# Designing a minibinder against a nucleotidyl transferase domain

The target is a polymerase nucleotidyl transferase domain-containing protein from Actinomycetota, possibly a single domain of it. Its binding site combines beta strands with neighboring helices and loops.

Target sequence: MSFDHIDHAKLREICLRYGVAGLAVFGSVARNEDTPSSDIDLIYELSPGVELGWEIEDLAHELAEFFGRPVDLVSKRALHPLLREDVLTESKPVYAA

The starting binder, a helical protein of 85 residues: MSNKEKLKEFFKKNPSVKKFIRLLLNMVGDGGNPKKIYEIIKERLKEESKEMAEIFVKLVGDIENKSEEEQKEALLLFYWEVFLQ

Predicted starting complex, target first:
């Protein structure tokens, strides 16, 4: 999957509405090992003081529509500290506030 | 087959349950109450399989005698081991 042609203005608009400060791809898509049917694994980071409840489901839906594929969201704050560096080293940023 | 492997296989066969529980585990990181989230996950698994709910309880461990921070840590380790590996 290539990220060279994504609509950055639209992605920014989605992220701002949910208080997302950063978004990165990881897993098979980040390693360029995905198929067209693969889900996109995304790590999101919330802006300071932002909390996200069931709105996570709406965010996942909007990002799936944006990318044209199902997405699996992982909160950066939900990564165990001992494992966070390995996941982030593999990841490729697609949005930063 | 280990308890972790049994639960991973269950999630492969039950993707809507997997998605629901994944969203709840993200909420633990995003400021959600870990004890409430633990109970919601347990009840959701129990609706599908008493065995899977029992496996969840065993993998997370006893949260009754843990602080809120320890409960959060237990749930986030479960998230990593079952969903993210």

The binder's helix 2 lies against target Trp54, Ile56 and Glu57 and the strand from Asp72 to Ser75. Its helix 5 meets target Ala78, His80 and Leu83. All structures and binding changes here are computed, not measured in the laboratory. Each variant is made from the best design so far, called the parent.

## Helix 2 beside target Trp54

F20R replaces a helix 2 phenylalanine that rests against target Trp54. Relative to the parent, it is predicted to favor complex formation. Arg20 keeps that contact and adds a salt bridge to target Glu57, the likely source of the gain. The substitution is carried forward.

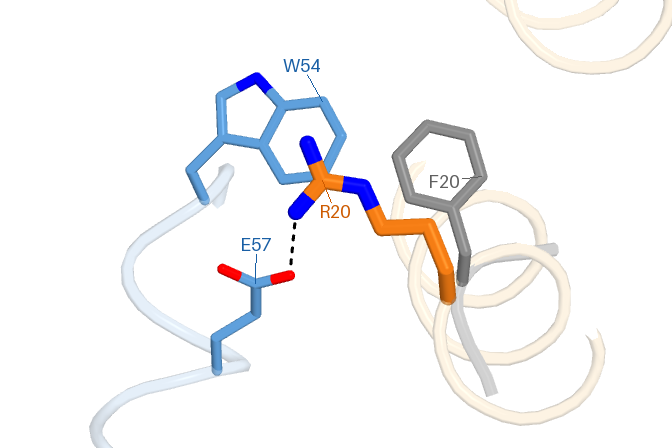
F20R beside target Trp54 and Glu57, with the old side chain gray, the new one orange and target residues blue. Only one of the repeated predictions is pictured each time, with dashes for its possible hydrogen bonds; the text goes by what most predictions agree on, which may be fewer bonds.

## The aromatic residues of helix 5

Y79K changes a tyrosine that touches target Ala78 and hydrogen-bonds to the backbone of target Leu73. Modeling suggests much looser binding. No reliable pose emerges, perhaps because a flexible, charged chain cannot stand in for the ring and its hydroxyl.

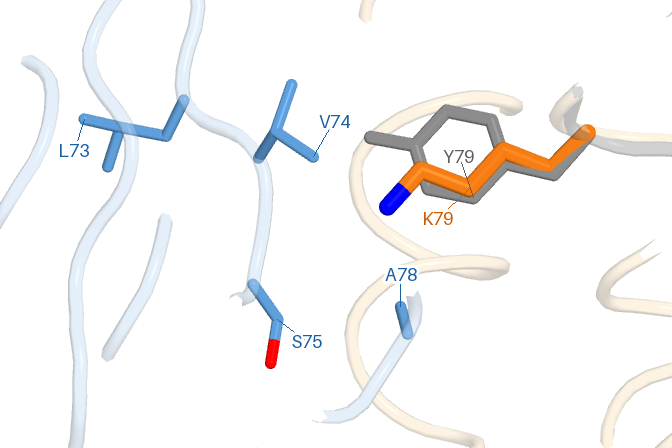
Y79K overlaid on the parent's pose, near target Leu73, Val74 and Ala78.

Y79L puts leucine in place of the same tyrosine. Binding is expected to be greatly reduced. Again the binder cannot be placed with confidence, suggesting that hydrophobicity alone is insufficient here.

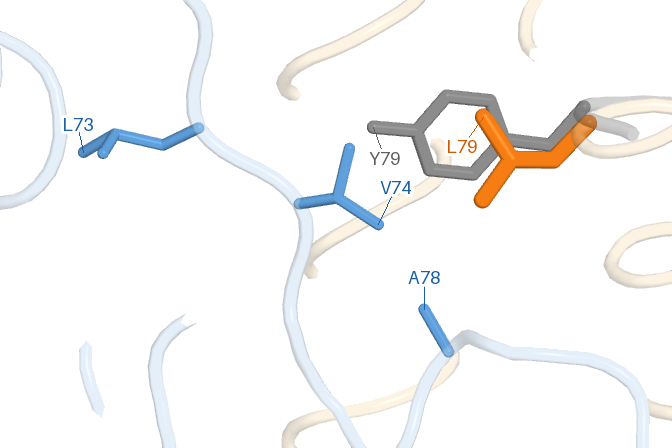
Y79L with target Leu73, Val74 and Ala78.

W80L shrinks the neighboring tryptophan, which leans on target Leu83. The screen predicts much weaker binding. Leu80 touches target His80, Leu82 and Leu83, but binder Arg22 loses its salt bridge to target Asp41. The large ring may help seat the binder as a whole.

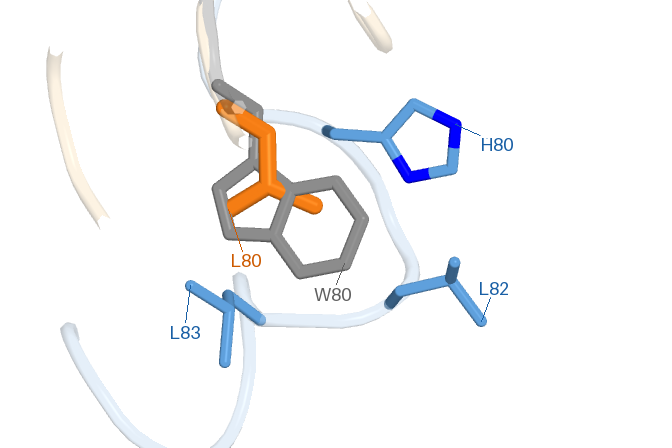
W80L with target His80, Leu82 and Leu83.

## Around target Glu57 and His80

R20L removes the helix 2 arginine that contacts target Trp54 and Glu57. The binder's predicted grip loosens. Leu20 still meets the tryptophan but cannot form a salt bridge, supporting the idea that arginine's advantage is its charge.

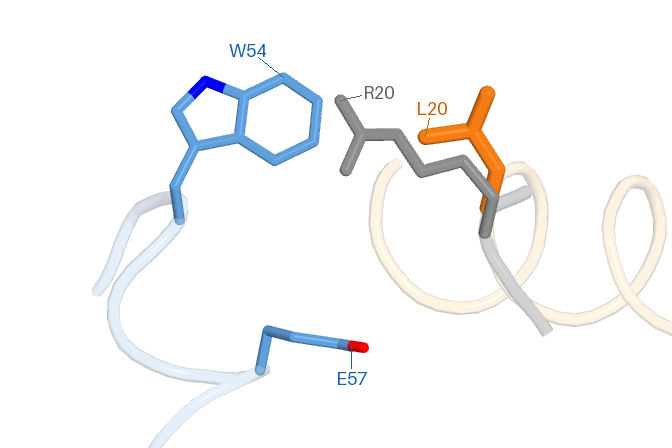
R20L with target Trp54 and Glu57.

G31N/E73H alters a loop glycine and a helix 5 glutamate, which only graze target Glu51 and His80, respectively. In the model, the pair seems to hurt binding. Asn31 finds no lasting partner and His73 merely brushes target His80 and Pro81, while binder Leu76 and Tyr79 gain packing. These contacts do not explain the decline, and neither substitution can be singled out.

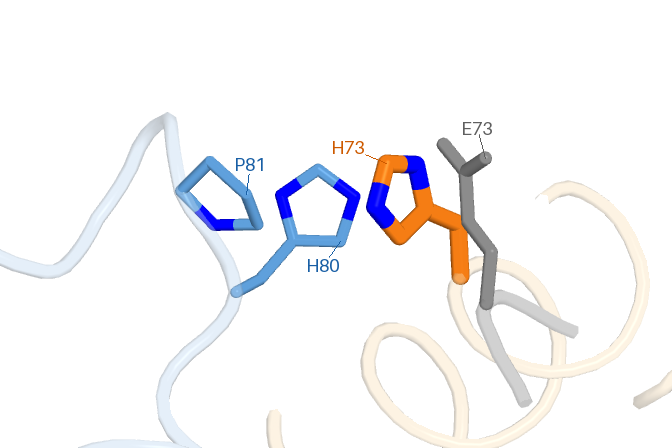
E73H with target His80 and Pro81.

L23F/L77G changes two leucines, one in helix 2 against target Ile56 and Glu57, the other in helix 5 against target His80. Together they are predicted to strongly disfavor complex formation, and the pose becomes uncertain. Crowding by phenylalanine could be responsible, as could lost packing or helix stability from glycine.

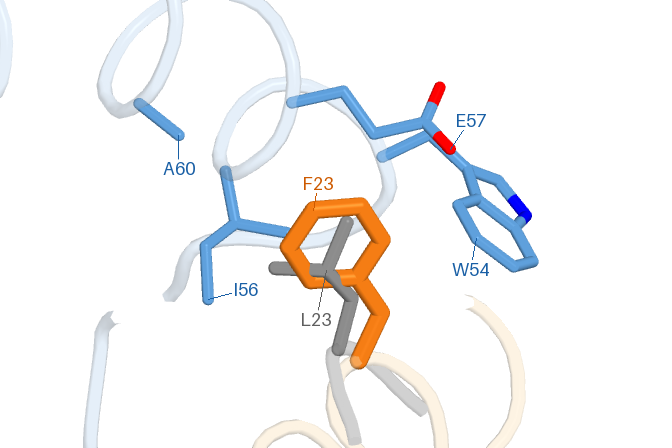
L23F with target Trp54, Ile56, Glu57 and Ala60.

## Packing near target Gly53, Trp54 and Val74

I40W/L84F enlarges a helix 3 isoleucine with no persistent target contact and a helix 5 leucine that touches target Val74. The modeled complex suggests tighter binding. Trp40 reaches target Trp54, and Phe84 meets target Phe26, Val74 and Leu83, although binder Arg22 loses its bridge to target Asp41. Broader hydrophobic packing probably helps, but each substitution's share is unknown. Both are kept.

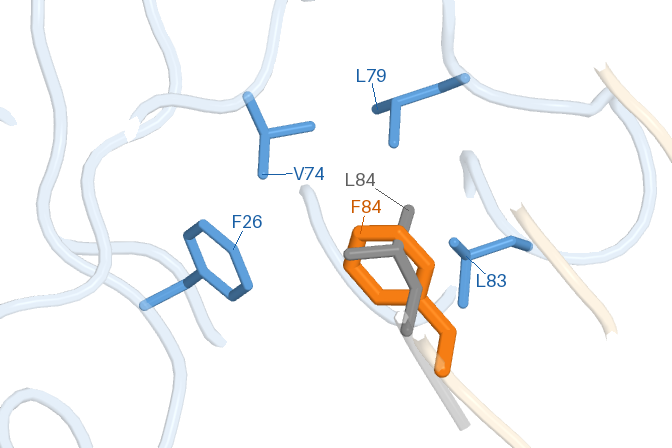
L84F with target Phe26, Val74, Leu79 and Leu83.

M27V shortens a helix 2 methionine lying on target Gly53 and Trp54. Binding is expected to be greatly enhanced. Val27 touches only the glycine, and binder Arg20 leaves target Trp54. However, binder Arg22 gains salt bridges to target Asp41 and Asp72, and binder Leu23 reaches target Ala60. The smaller side chain plausibly lets the helix settle more snugly. This variant becomes the parent.

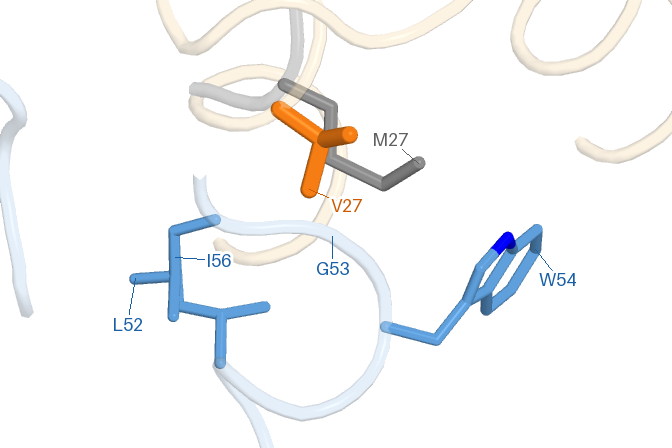
M27V with target Leu52, Gly53, Trp54 and Ile56.

## The target's strand edge and its flanks

N26R replaces a helix 2 asparagine that nestles against target Ile56, Val74 and Ser75 and hydrogen-bonds to the target backbone at Leu73 and Ser75. The screen predicts far weaker binding, with no dependable pose. Arginine is probably too long to reproduce those bonds.

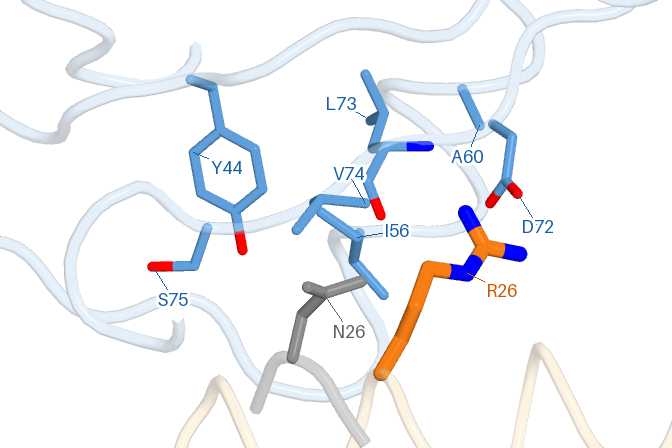
N26R with target Ile56, Leu73, Val74 and Ser75.

W40I/W80K removes two binder tryptophans, the first touching target Trp54 and the second target His80 and Leu83. The predicted grip loosens sharply, and no convincing complex forms. Losing aromatic packing in both places is a plausible cause, though this variant cannot separate the two effects.

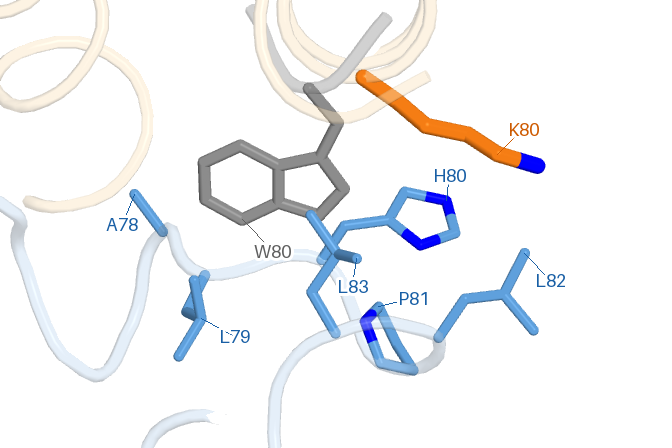
W80K with the target segment from Ala78 to Leu83.

K19L replaces a helix 2 lysine that forms salt bridges with target Asp39 and Asp72 and a hydrogen bond to the backbone of target Val71. In the model, it seems to hurt binding badly. Leu19 makes no stable contact, and binder Arg22 and Leu23 lose some of theirs. The lysine's charged tip likely anchors this part of the helix to the acidic patch.

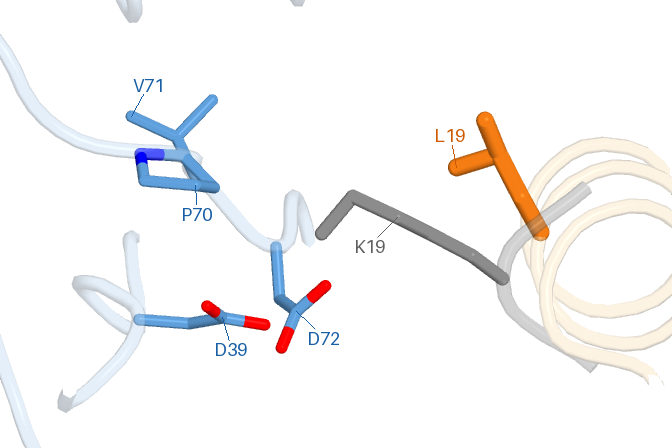
K19L with target Asp39, Val71 and Asp72.

L23F, now alone, changes a leucine that in this parent sits among target Ile56, Glu57, Ala60 and Leu73. It is predicted to disfavor complex formation strongly. Phe23 retains only Ile56 and Glu57 of those partners, and binder Lys19, Arg22 and Asp30 lose polar contacts, as though the ring wedges the helix away.

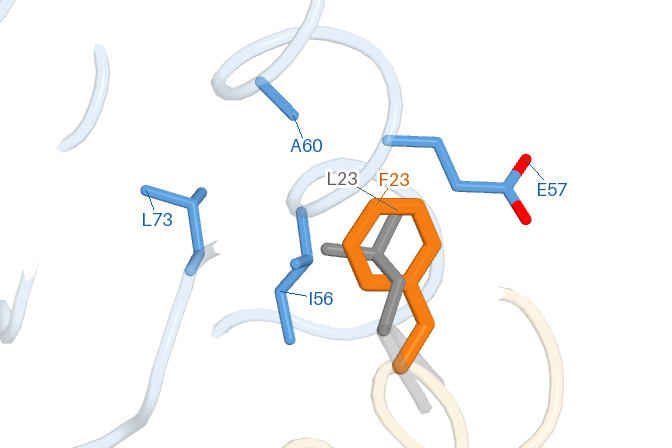
L23F with target Ile56, Glu57, Ala60 and Leu73.

D30E lengthens a loop aspartate that hydrogen-bonds to target Tyr44 and Ser75, lies against target Tyr44, Leu46 and Leu52, and pairs backbone to backbone with that last residue. The modeled complex suggests much looser binding. Glu30 gains a salt bridge to target Arg77, but the hydrogen bonds to target Tyr44 and Leu52 disappear, along with some polar contacts of binder Lys19 and Arg22. A new charge pair apparently cannot make up for the disturbed geometry.

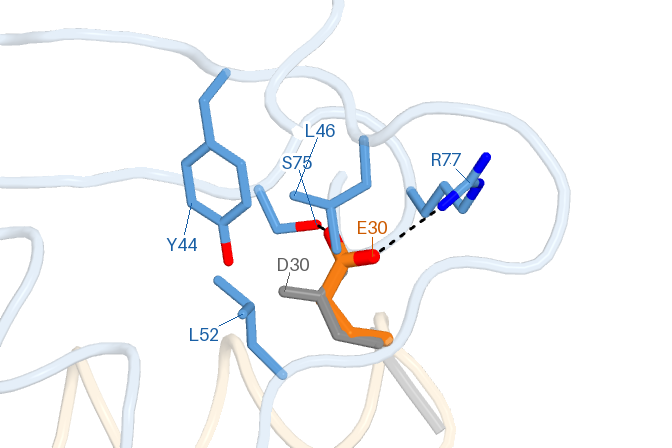
D30E with target Tyr44, Leu52, Ser75 and Arg77.

N26Q adds a methylene to the binder side chain that bonds to the backbone of target Leu73 and Ser75. Binding is expected to fall steeply, and the binder's placement is unresolved. Since glutamine keeps the amide, exact reach seems to matter here.

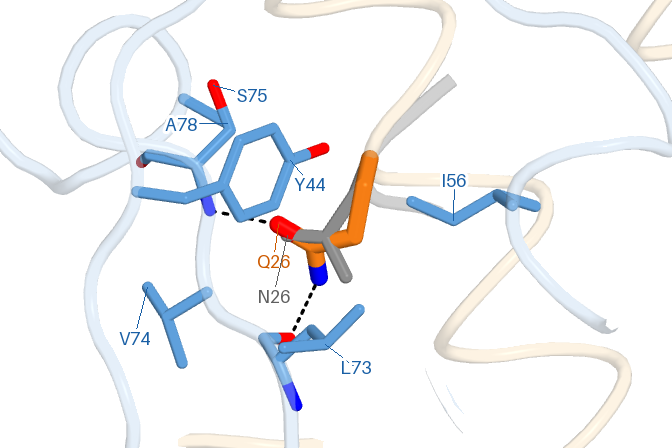
N26Q with target Ile56, Leu73, Val74 and Ser75.

W80I puts a branched aliphatic residue where the helix 5 tryptophan meets target His80 and Leu83. The screen predicts much weaker binding. Ile80 keeps both partners, yet binder Leu23 loses packing and binder Asp30 its backbone bond to target Leu52. As with leucine here, the effect appears to spread across the interface.

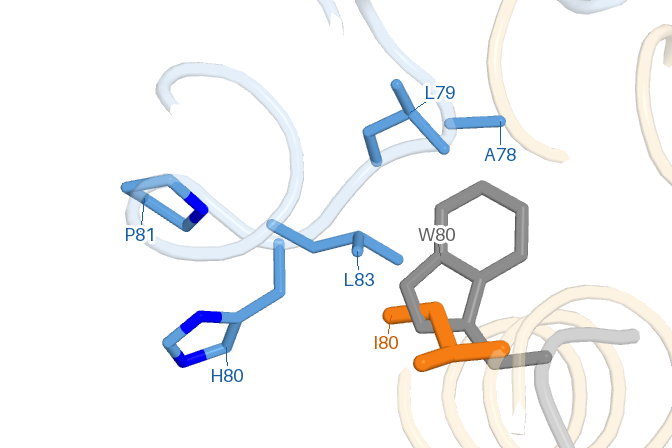
W80I with target His80, Leu83 and their neighbors.

D30W places a bulky ring where the loop aspartate bonds to target Tyr44 and Ser75. The predicted grip is far looser, with no trustworthy pose. Tryptophan probably neither fits this space nor replaces the carboxylate's hydrogen bonds.

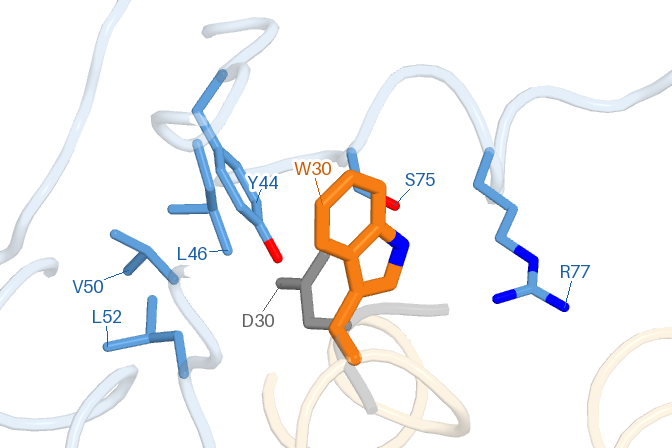
D30W with target Tyr44, Leu46, Leu52 and Ser75.

W80K, this time with binder Trp40 in place, replaces the ring lying on target His80 and Leu83. By computation, it seems to hurt binding severely even alone. Lys80 still touches both residues, but binder Arg22, Leu23 and Asp30 lose contacts, again suggesting that tryptophan's shape helps position the binder.

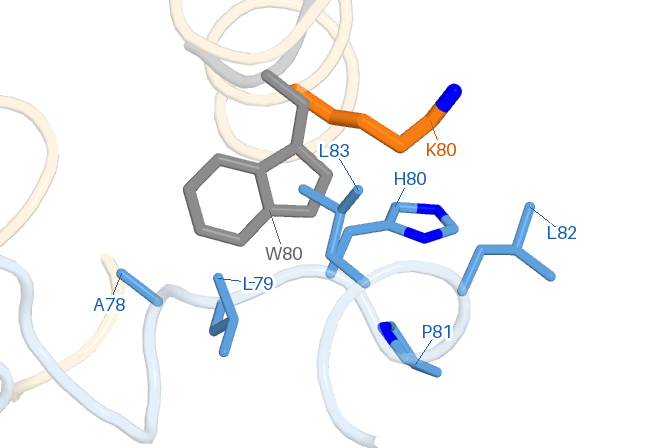
W80K with target His80, Leu83 and their neighbors.

L23Y substitutes tyrosine for the leucine among target Ile56, Glu57, Ala60 and Leu73. Relative to the parent, it is predicted to strongly disfavor complex formation. Tyr23 keeps all those partners but the glutamate, while binder Lys19 and Arg22 lose their bridges to target Asp39 and Asp41, respectively. Like phenylalanine, it seems too bulky for this spot.

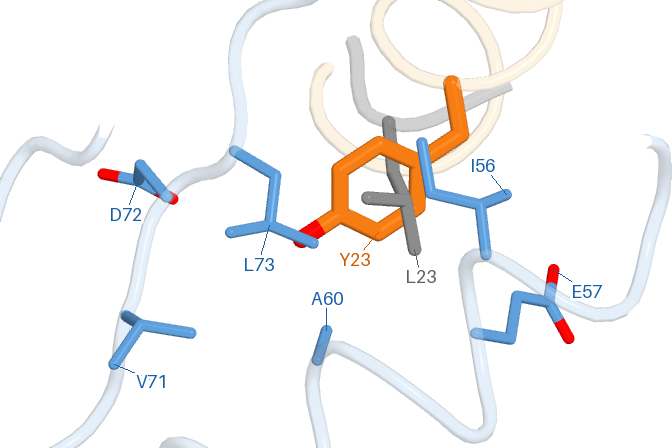
L23Y with target Ile56, Glu57, Ala60 and Leu73.

## The interface as a whole

The best design is F20R/M27V/I40W/L84F. Its interface is modeled with confidence, and it is predicted to bind far better than the starting binder.

Its sequence: MSNKEKLKEFFKKNPSVKKRIRLLLNVVGDGGNPKKIYEWIKERLKEESKEMAEIFVKLVGDIENKSEEEQKEALLLFYWEVFFQ

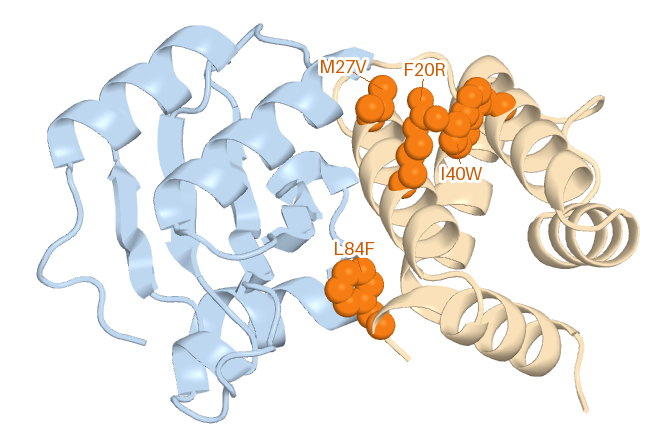
The final complex, with the target pale blue, the binder pale orange and side chains that differ from the start as orange spheres.

The predictions favor a binder whose helix 2 fits closely and presents positive charges: Lys19 and Arg22 toward target Asp39, Asp41 and Asp72, and Arg20 toward target Glu57. They favor modest aliphatic side chains at binder positions 23 and 27, leucine and valine respectively, and the short hydrogen-bonding groups of Asn26 and Asp30. Aromatic rings are preferred on helix 5, at Tyr79 and Trp80, while binder Trp40 and Phe84 are supported only as a pair.

The same predictions argue against rings at binder position 23, longer side chains at 26 or 30, leucine in place of the charges at 19 or 20, and aliphatic residues or lysine at 79 or 80. Even a substitution that keeps its local contacts can be disfavored when the rest of the interface shifts.